# Nanobody mutations against a Roseofilum RloB family protein

Target, an RloB family protein from Roseofilum: MARKGKSENNLKRKKGDRKPKDYFLIVVEGKTEDQYFQSLKEELQLVTTKIEVVAASGGKSGDARKVVQEGKRLQEKEKPDRLYCVFDGDRLEFDEACKMTKDDEPIFSIPCFDLWFLLHFEYTSSPLTSEQVCDKVDRIFKKQEILKPNESYEKEKGRDYYTCLRTEQERAIKGAKRLMKEQEENDSNNPLTRVHLLVEELKKVNRR

Starting nanobody: EVQLVESGGGLVQAGGSLRLSCVASGIILSLYTMAWYRQPPGNERDWVATIVAGLTFYADSVKGRFTVSRDNAKNTLYLQMNSLEPEDTATYYCWDNWNRIWGQGTLVTVSS

Co-folded model of the target and the binder:
């Protein structure tokens, strides 16, 4: 009866149900993504989901390959059912990082993950820099009273925004799907996020 | 249930062109990562090309000669193969990366 699956005490399986555990490994670049997915994991009670942070060395810019390299290293060691590598499109070696994911889905956001937060309240399809995305998030979070007028989003990255955003999550999902379709039709990749695919996948996973 | 059906393979002379098609059912192709792989006779499957959210990536051996694209209205993935060489002889497979589903394959034979 006892199985490997140490984070999943007393796993139960119905006769005829699928055999594999839904062990998801999510590797992220920074505190913003980490806090968001940790809070999502907690709300959905996803005991077999693990979020790992790969700290950027010393600055805002990082090498996107490092996220995928760490993901592949942990994948080989821990044998998850799925690996998701979350990284920004404004990072060095973004294209190579996408190639390195191979059979796993890259969960990127162009220019940056903060676009996912923006899509909870505002649809946009015009090209943006990461600074412009963060400026828009700052403005909208103040309008929504998520941030106080004297706070700044840049100084408050890594705060738990999941709960404040939860009621608008379906809007963000629909907006990201719409954006993905429009950008493919326009042969463009800015802005673009694939975070909705991961959010939807996590919402489908049975808690065990 | 997701199904992928390849077509367009055949016999072609070196330097020729072919276009392969992969028709999908049960998914909306434009949302997901899709790829082409090929399996030369007696060898393992090799990655050829990937399309993800409008981004395209190619194996070095086909870059500049092959082009991956989608037609959303037909829910179809394409591989345009130009300047074919005998080394391109293989069974070509469509791959749905998200659902991890293979098509049955279509044979391409390039004669010298």
């Amino acid at each position: 009866m006892a199985r490997k699956g140490k984070s999943e005490n007393n796993l139960k399986r119905k006769k005829g149900d699928r055999k594999p555990k839904d062990y998801f490994l999510i590797v992220v670049e920074g505190k913003t993504e980490d806090q968001y997915f940790q809070s999502l994991k907690e709300e959905l009670q996803l005991v077999t989901t693990k979020i790992e942070v790969v700290a950027a060395s010393g600055g805002k810019s990082g090498d996107a390959r490092k996220v995928v390299q760490e993901g592949k290293r942990l994948q080989e060691k821990e044998k998850p059912d799925r690996l998701y590598c979350v990284f920004d499109g404004d990072r060095l070696e973004f294209d190579e990082a996408c190639k390195m994911t191979k059979d796993d889905e890259p969960i990127f956001s162009i220019p940056c993950f903060d676009l996912w937060f923006l899509l909870h309240f505002e649809y946009t399809s015009s090209p943006l820099t990461s600074e412009q995305v963060c400026d828009k998030v700052d403005r909208i979070f103040k309008k929504q009273e998520i941030l106080k007028p004297n706070e700044s989003y840049e100084k408050e990255k890594g705060r738990d925004y999941y709960t404040c955003l939860r009621t608008e999550q379906e809007r963000a999902i629909k907006g990201a799907k719409r954006l993905m379709k429009e950008q493919e039709e326009n042969d463009s990749n800015n802005p673009l996020t694939r975070v909705h695919l991961l959010v939807e996948e996590l919402k489908k996973v049975n808690r065990r | 249930e997701v199904q992928l059906v390849e077509s367009g393979g055949g016999l072609v002379q070196a330097g020729g062109s072919l276009r392969l098609s992969c028709v999908a059912s049960g998914i909306i192709l434009s949302l997901y990562t899709m790829a082409w792989y090929r399996q030369p006779p007696g060898n393992e499957r090799d990655w050829v090309a990937t399309i993800v959210a409008g981004l395209t990536f190619y194996a070095d051996s086909v870059k500049g000669r092959f082009t991956v694209s989608r037609d959303n209205a037909k829910n179809t993935l394409y591989l345009q193969m130009n300047s074919l060489e005998p080394e391109d002889t293989a069974t070509y497979y469509c791959w749905d990366n998200w659902n991890r589903i293979w098509g049955q394959g279509t044979l391409v034979t390039v004669s010298s």

The target site combines nonpolar residues (Phe108, Met180, Leu192, Leu197), acidic groups (Asp103 to Glu105, Glu184, Asp187) and basic ones (Arg82, Lys99, Arg194). All structures and binding outcomes here are computed, not measured.

Numbering is sequential along each chain, following no antibody scheme. Mutated residues are the binder's; the residues they touch are the target's.

## Mutant 1

Problem: The starting design receives valine in place of Tyr32, tyrosine in place of Asn97 and lysine in place of Arg100. Tyr32 has no steady contact, Asn97 meets Asp103, and Arg100 touches Arg82 and salt-bridges Asp104. Is predicted binding raised, lowered or preserved?

Solution: Lowered sharply. No reliable pose emerges to show why.

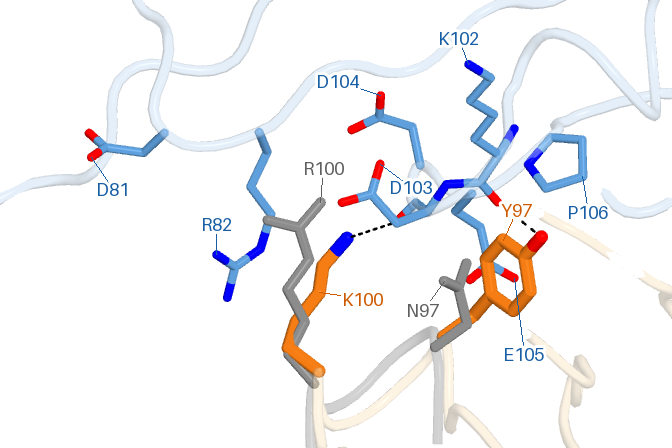
Tyr97 and Lys100 near target Arg82 and Asp103, with old side chains gray, new ones orange and target residues blue. Each close-up shows one of several predicted models, with close polar atoms joined by dashes; the text counts only contacts that most of the models share.

## Mutant 2

Problem: Ala53 touches Leu192; Leu55 touches Phe94, Phe108 and Asn189; Phe57 touches Asp95, Cys98 and Lys99. Do glycine, valine and leucine in their respective places help or hurt?

Solution: They hurt predicted binding, leaving the pose uncertain. Shrinking three CDR2 side chains may sacrifice nonpolar contact.

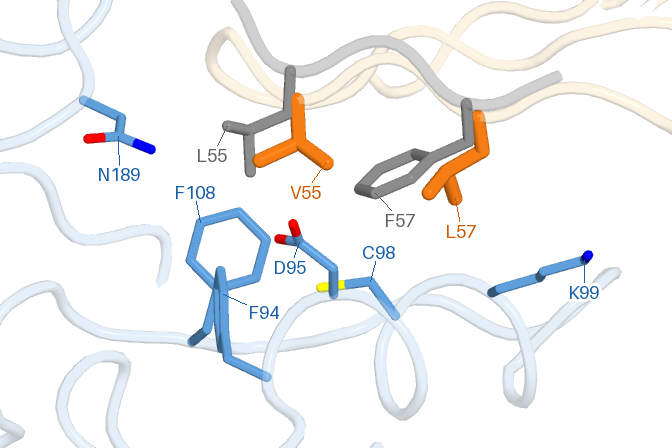
Val55 and Leu57 near target Phe94, Cys98 and Phe108.

## Mutant 3

Problem: Leu31 grazes Met180, Arg194 and Leu197. Would glutamate in its place compromise the binder's hold?

Solution: Unlikely; the predicted hold tightens, making this the current lead. The contacts stay faint and do not explain the gain, though glutamate may complement the charge of target Arg194.

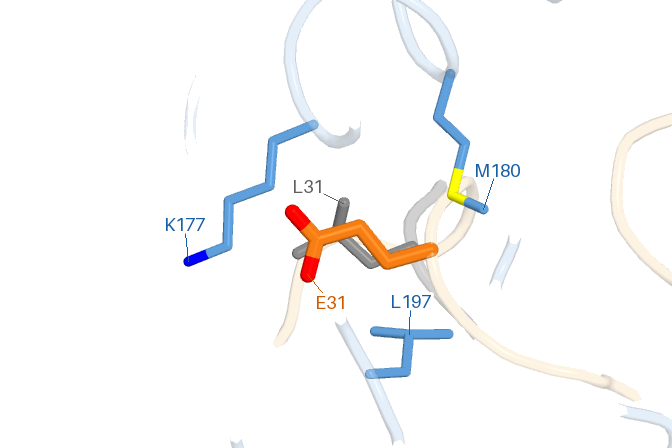
Glu31 near target Lys177, Met180 and Leu197.

## Mutant 4

Problem: Gly54 brushes Glu184, Phe57 covers Asp95, Cys98 and Lys99, and Arg100 adjoins Arg82. Is binding better or worse with proline, arginine and lysine in their respective places?

Solution: Far worse, by prediction, with no dependable pose. Proline might distort CDR2, or arginine might repel target Lys99.

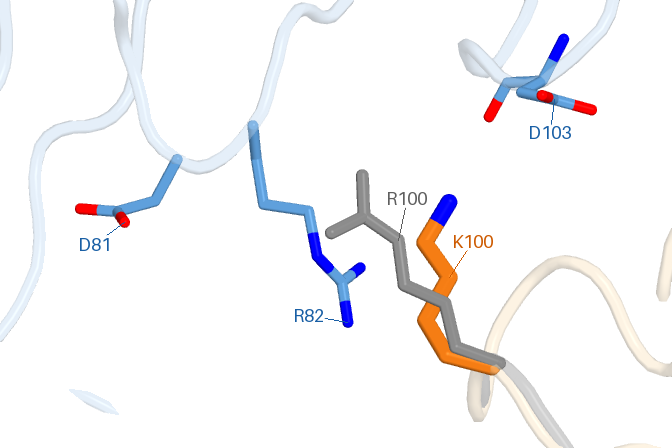
Lys100, overlaid on the earlier pose, near target Arg82 and Asp103.

## Mutant 5

Problem: Trp98 in CDR3 lies against Tyr84, Glu105, Ile107, Leu197 and Glu201, with a backbone hydrogen bond to Arg82. Statement: threonine in place of Trp98 would impair recognition. True?

Solution: True; predicted recognition suffers greatly, and the pose is unresolved. This lead seems to depend on the broad indole ring.

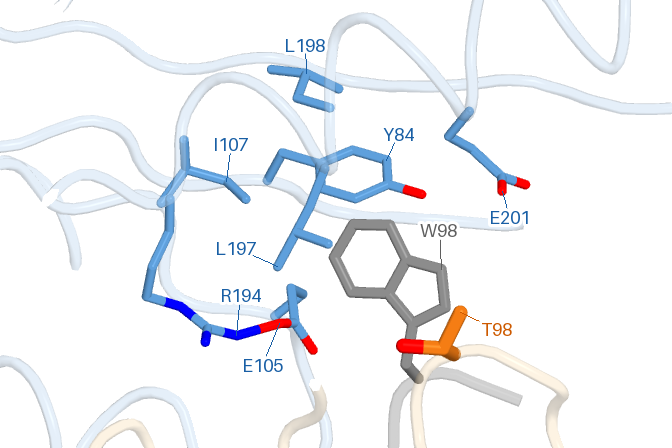
Thr98 near target Tyr84, Glu105 and Leu197.

## Mutant 6

Problem: Ala53 meets Leu192, Phe57 rests on the helix bearing Cys98, and Tyr58 skims Lys99. With arginine, leucine and glutamate in their respective places, is this mutant worth synthesizing for tighter binding?

Solution: No, it is predicted to bind far worse. Without a trustworthy pose, crowding by arginine and loss of the Phe57 ring remain guesses.

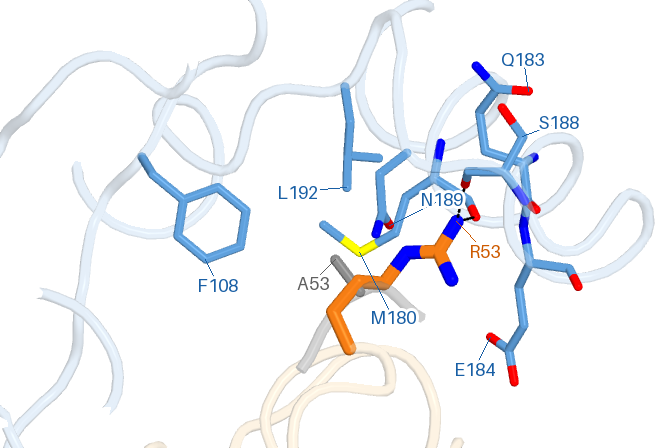
Arg53 near target Phe108, Glu184 and Leu192.

## Mutant 7

Problem: Tyr32 grazes Arg194, Val52 contacts Phe108 and Arg194, and Arg100 meets Arg82. Indicate whether arginine, alanine and phenylalanine in their respective places raise, lower or preserve binding.

Solution: They greatly lower predicted binding. The pose is unclear, but alanine may leave target Phe108 poorly covered.

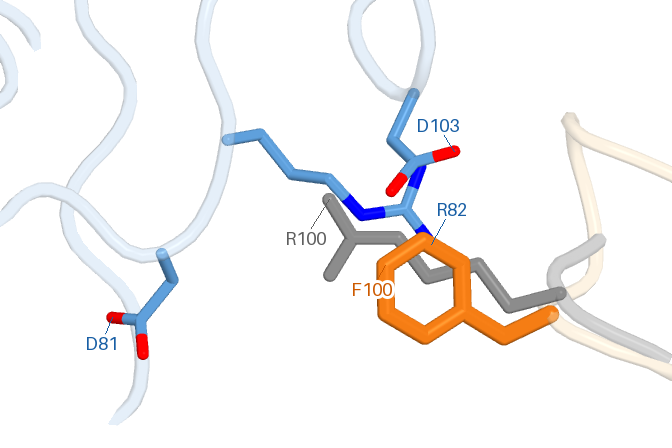
Phe100, overlaid on the earlier pose, near target Arg82 and Asp103.

## Mutant 8

Problem: Ala53 sits against Leu192. Does valine in place of Ala53 help or hurt?

Solution: It hurts predicted binding badly. Valine keeps Leu192 and adds Met180, so the contacts do not explain the loss. Its branched side chain may fit awkwardly in this pose.

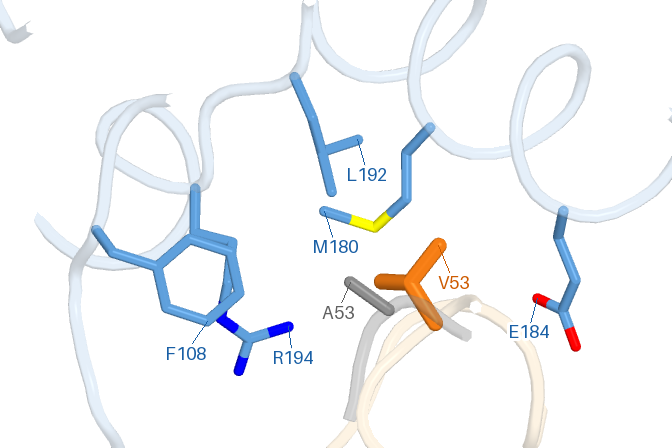
Val53 near target Met180 and Leu192.

## Mutant 9

Problem: Phe57 spans Asp95, Cys98 and Lys99. Would isoleucine in its place compromise the hold?

Solution: Yes, the modelled hold weakens greatly. Isoleucine retains Cys98 and Lys99 but loses Asp95, while binder Trp47 gains target Lys102. A flat ring probably covers this helix better.

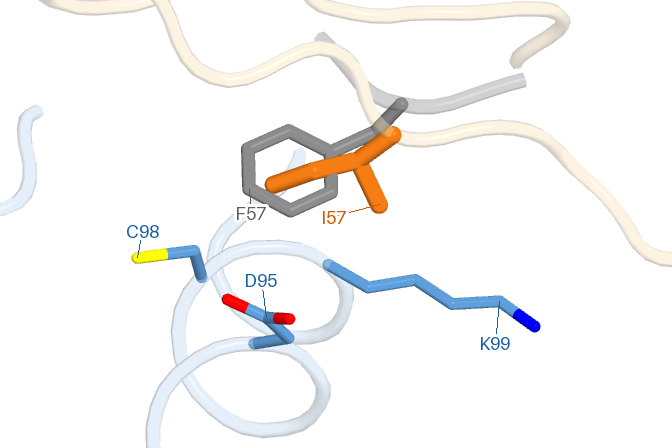
Ile57 near target Asp95, Cys98 and Lys99.

## Mutant 10

Problem: Ala53 contacts Leu192, Phe57 lines the Cys98 helix, and Trp95 brushes Asp103. Is binding better or worse with glycine, arginine and phenylalanine in their respective places?

Solution: Much worse, as computed, with no settled pose. Losing Phe57 plausibly contributes, given mutant 9.

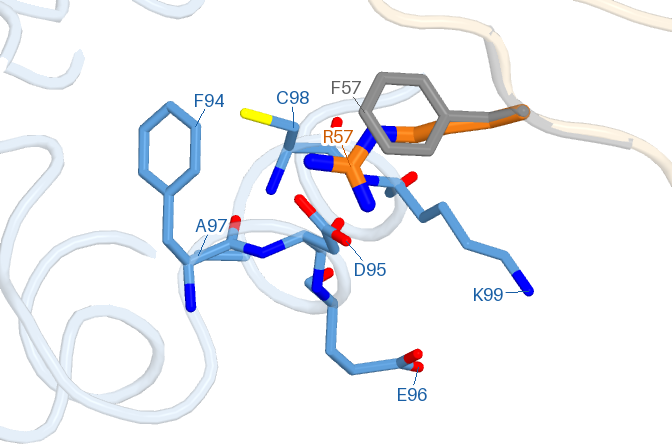
Arg57, overlaid on the earlier pose, near target Asp95, Cys98 and Lys99.

## Mutant 11

Problem: Glu31 skims Met180, Arg194 and Leu197, Tyr32 grazes Arg194, and Ala53 meets Leu192. Statement: arginine, proline and tyrosine in their respective places would impair recognition. True?

Solution: True; predicted recognition falls steeply. No reliable pose distinguishes among charge reversal, backbone strain and crowding as causes.

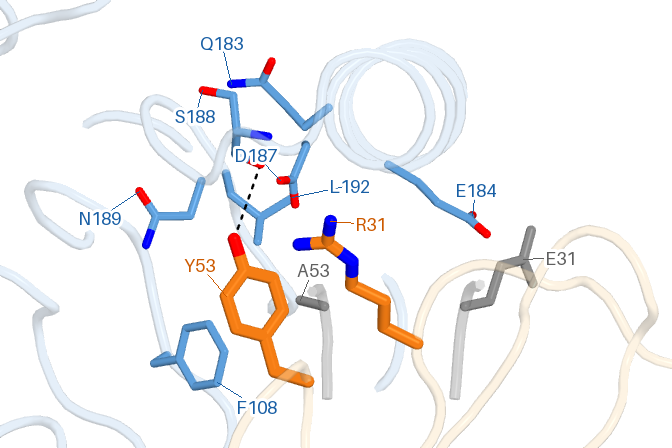
Tyr53 and Arg31, with target Phe108, Glu184 and Leu192.

## Mutant 12

Problem: Ser30 brushes Met180 and Glu184, Val52 contacts Phe108 and Arg194, and Gly54 grazes Glu184. With asparagine, isoleucine and arginine in their respective places, is this mutant worth synthesizing?

Solution: Likely yes; predicted binding improves, and it becomes the current lead. Asn30 also skims Lys181, Ile52 adds Pro106, and Arg54 lies along Glu184 and salt-bridges Asp187. Fuller packing and charge pairing may both contribute, though neither is isolated.

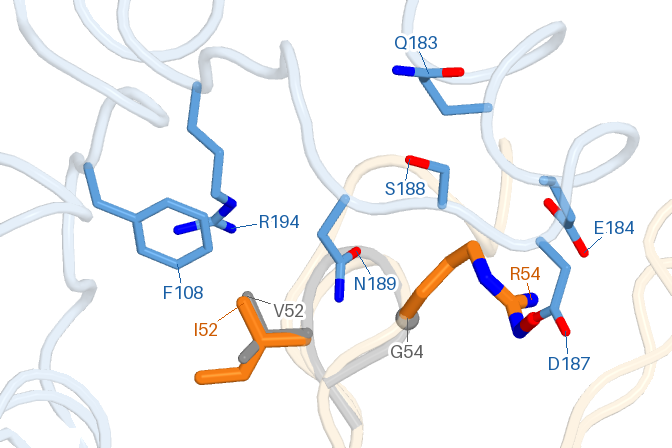
Ile52 and Arg54 near target Phe108, Glu184 and Asp187.

## Mutant 13

Problem: Ala53 now only grazes Leu192, Asn97 hydrogen-bonds along Lys102 to Glu105, and Trp98 covers Tyr84, Glu105, Ile107, Leu197 and Glu201. Do valine, leucine and threonine in their respective places raise, lower or preserve binding?

Solution: They raise predicted binding, and all three join the current lead. The pose shifts: Val53 contacts Met180, Glu184 and Leu192, Leu97 lines Asp103 to Glu105, and Thr98 hydrogen-bonds Glu105 and touches Leu197. Binder Asp60 gains a salt bridge to Lys99, while binder Glu31 loses its packing against Met180.

Val53 and Thr98 each fare badly alone in an earlier lead, so the shifted pose or altered neighbors may be what accommodates them.

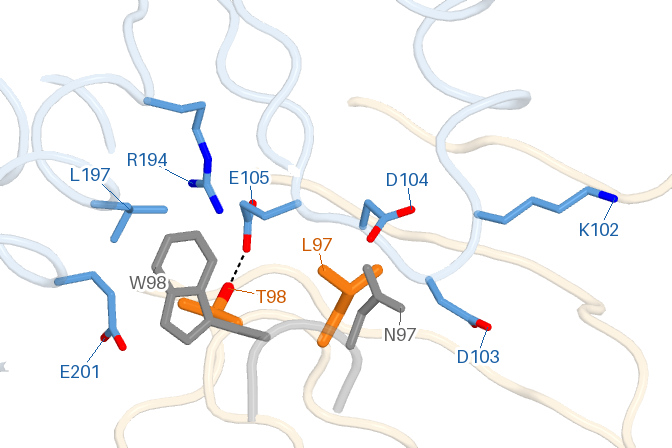
Thr98 and Leu97 near target Asp103, Glu105 and Leu197.

## Mutant 14

Problem: Ile52 contacts Pro106, Phe108 and Arg194; Val53 contacts Met180, Glu184 and Leu192; Leu97 lines Asp103 to Glu105. Do valine in place of Ile52 and asparagine in place of both Val53 and Leu97 help or hurt?

Solution: They hurt predicted binding severely, and the pose moves. Val52 keeps the same partners, Asn53 loses Met180 and Glu184 but hydrogen-bonds Arg194, and Asn97 hydrogen-bonds Arg82, Asp103 and Glu105. These bonds may not repay the cost of stripping water from polar groups.

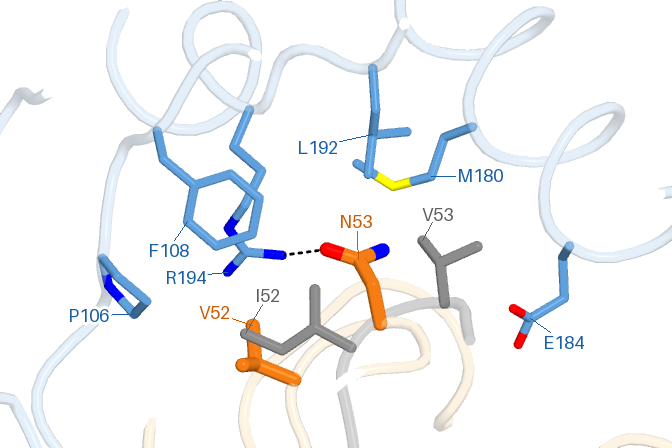
Asn53 and Val52 near target Phe108, Leu192 and Arg194.

## Mutant 15

Problem: Leu55 touches Phe108 and Asn189, Ala59 has no steady partner, and Arg100 adjoins Arg82 and hydrogen-bonds the Asp103 backbone. Would tyrosine, leucine and serine in their respective places compromise the hold?

Solution: Yes, the predicted hold is far weaker. Tyr55 adds Phe94 and Ile110, Leu59 finds no steady partner, and Ser100 bonds to Arg82 instead of Asp103. Tyrosine's bulk or the lost backbone bond could be responsible.

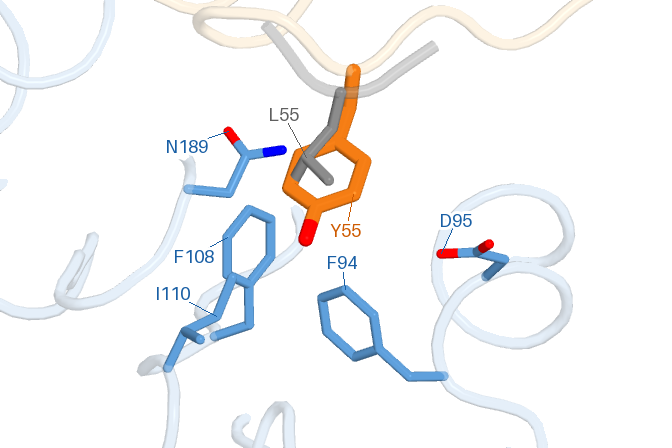
Tyr55 near target Phe94, Phe108 and Ile110.

## What the target wants

The best design is mutant 13, predicted to bind far better than the start: EVQLVESGGGLVQAGGSLRLSCVASGIILNEYTMAWYRQPPGNERDWVATIIVRLTFYADSVKGRFTVSRDNAKNTLYLQMNSLEPEDTATYYCWDLTNRIWGQGTLVTVSS

It carries Asn30, Glu31, Ile52, Val53, Arg54, Leu97 and Thr98.

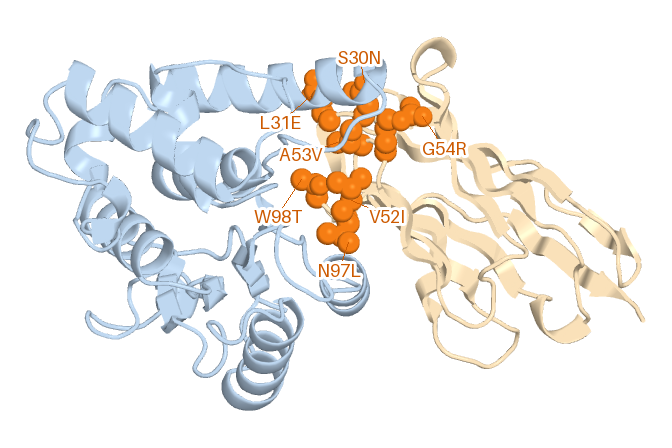
The final complex, with target pale blue, binder pale orange and changed side chains as orange spheres.

The predictions favor a largely nonpolar CDR2: aliphatic residues at 52, 53 and 55 against target Phe108 and Leu192, and a ring at 57 over Asp95 and Cys98. Around these, they favor glutamate at 31 and complementary charges, with binder Arg54, Asp60 and Arg70 pairing with target Asp187, Lys99 and Glu184. Binder Thr33 hydrogen-bonds target Glu105 and Arg194, while Leu97, Thr98 and Arg100 line the acidic loop.

Val53 and Thr98 are favored only in combination, alongside Leu97; otherwise alanine and tryptophan fare better there. The predictions discourage replacing Phe57 and, on evidence from combined mutations only, replacing Arg100 or putting large or polar residues at 53.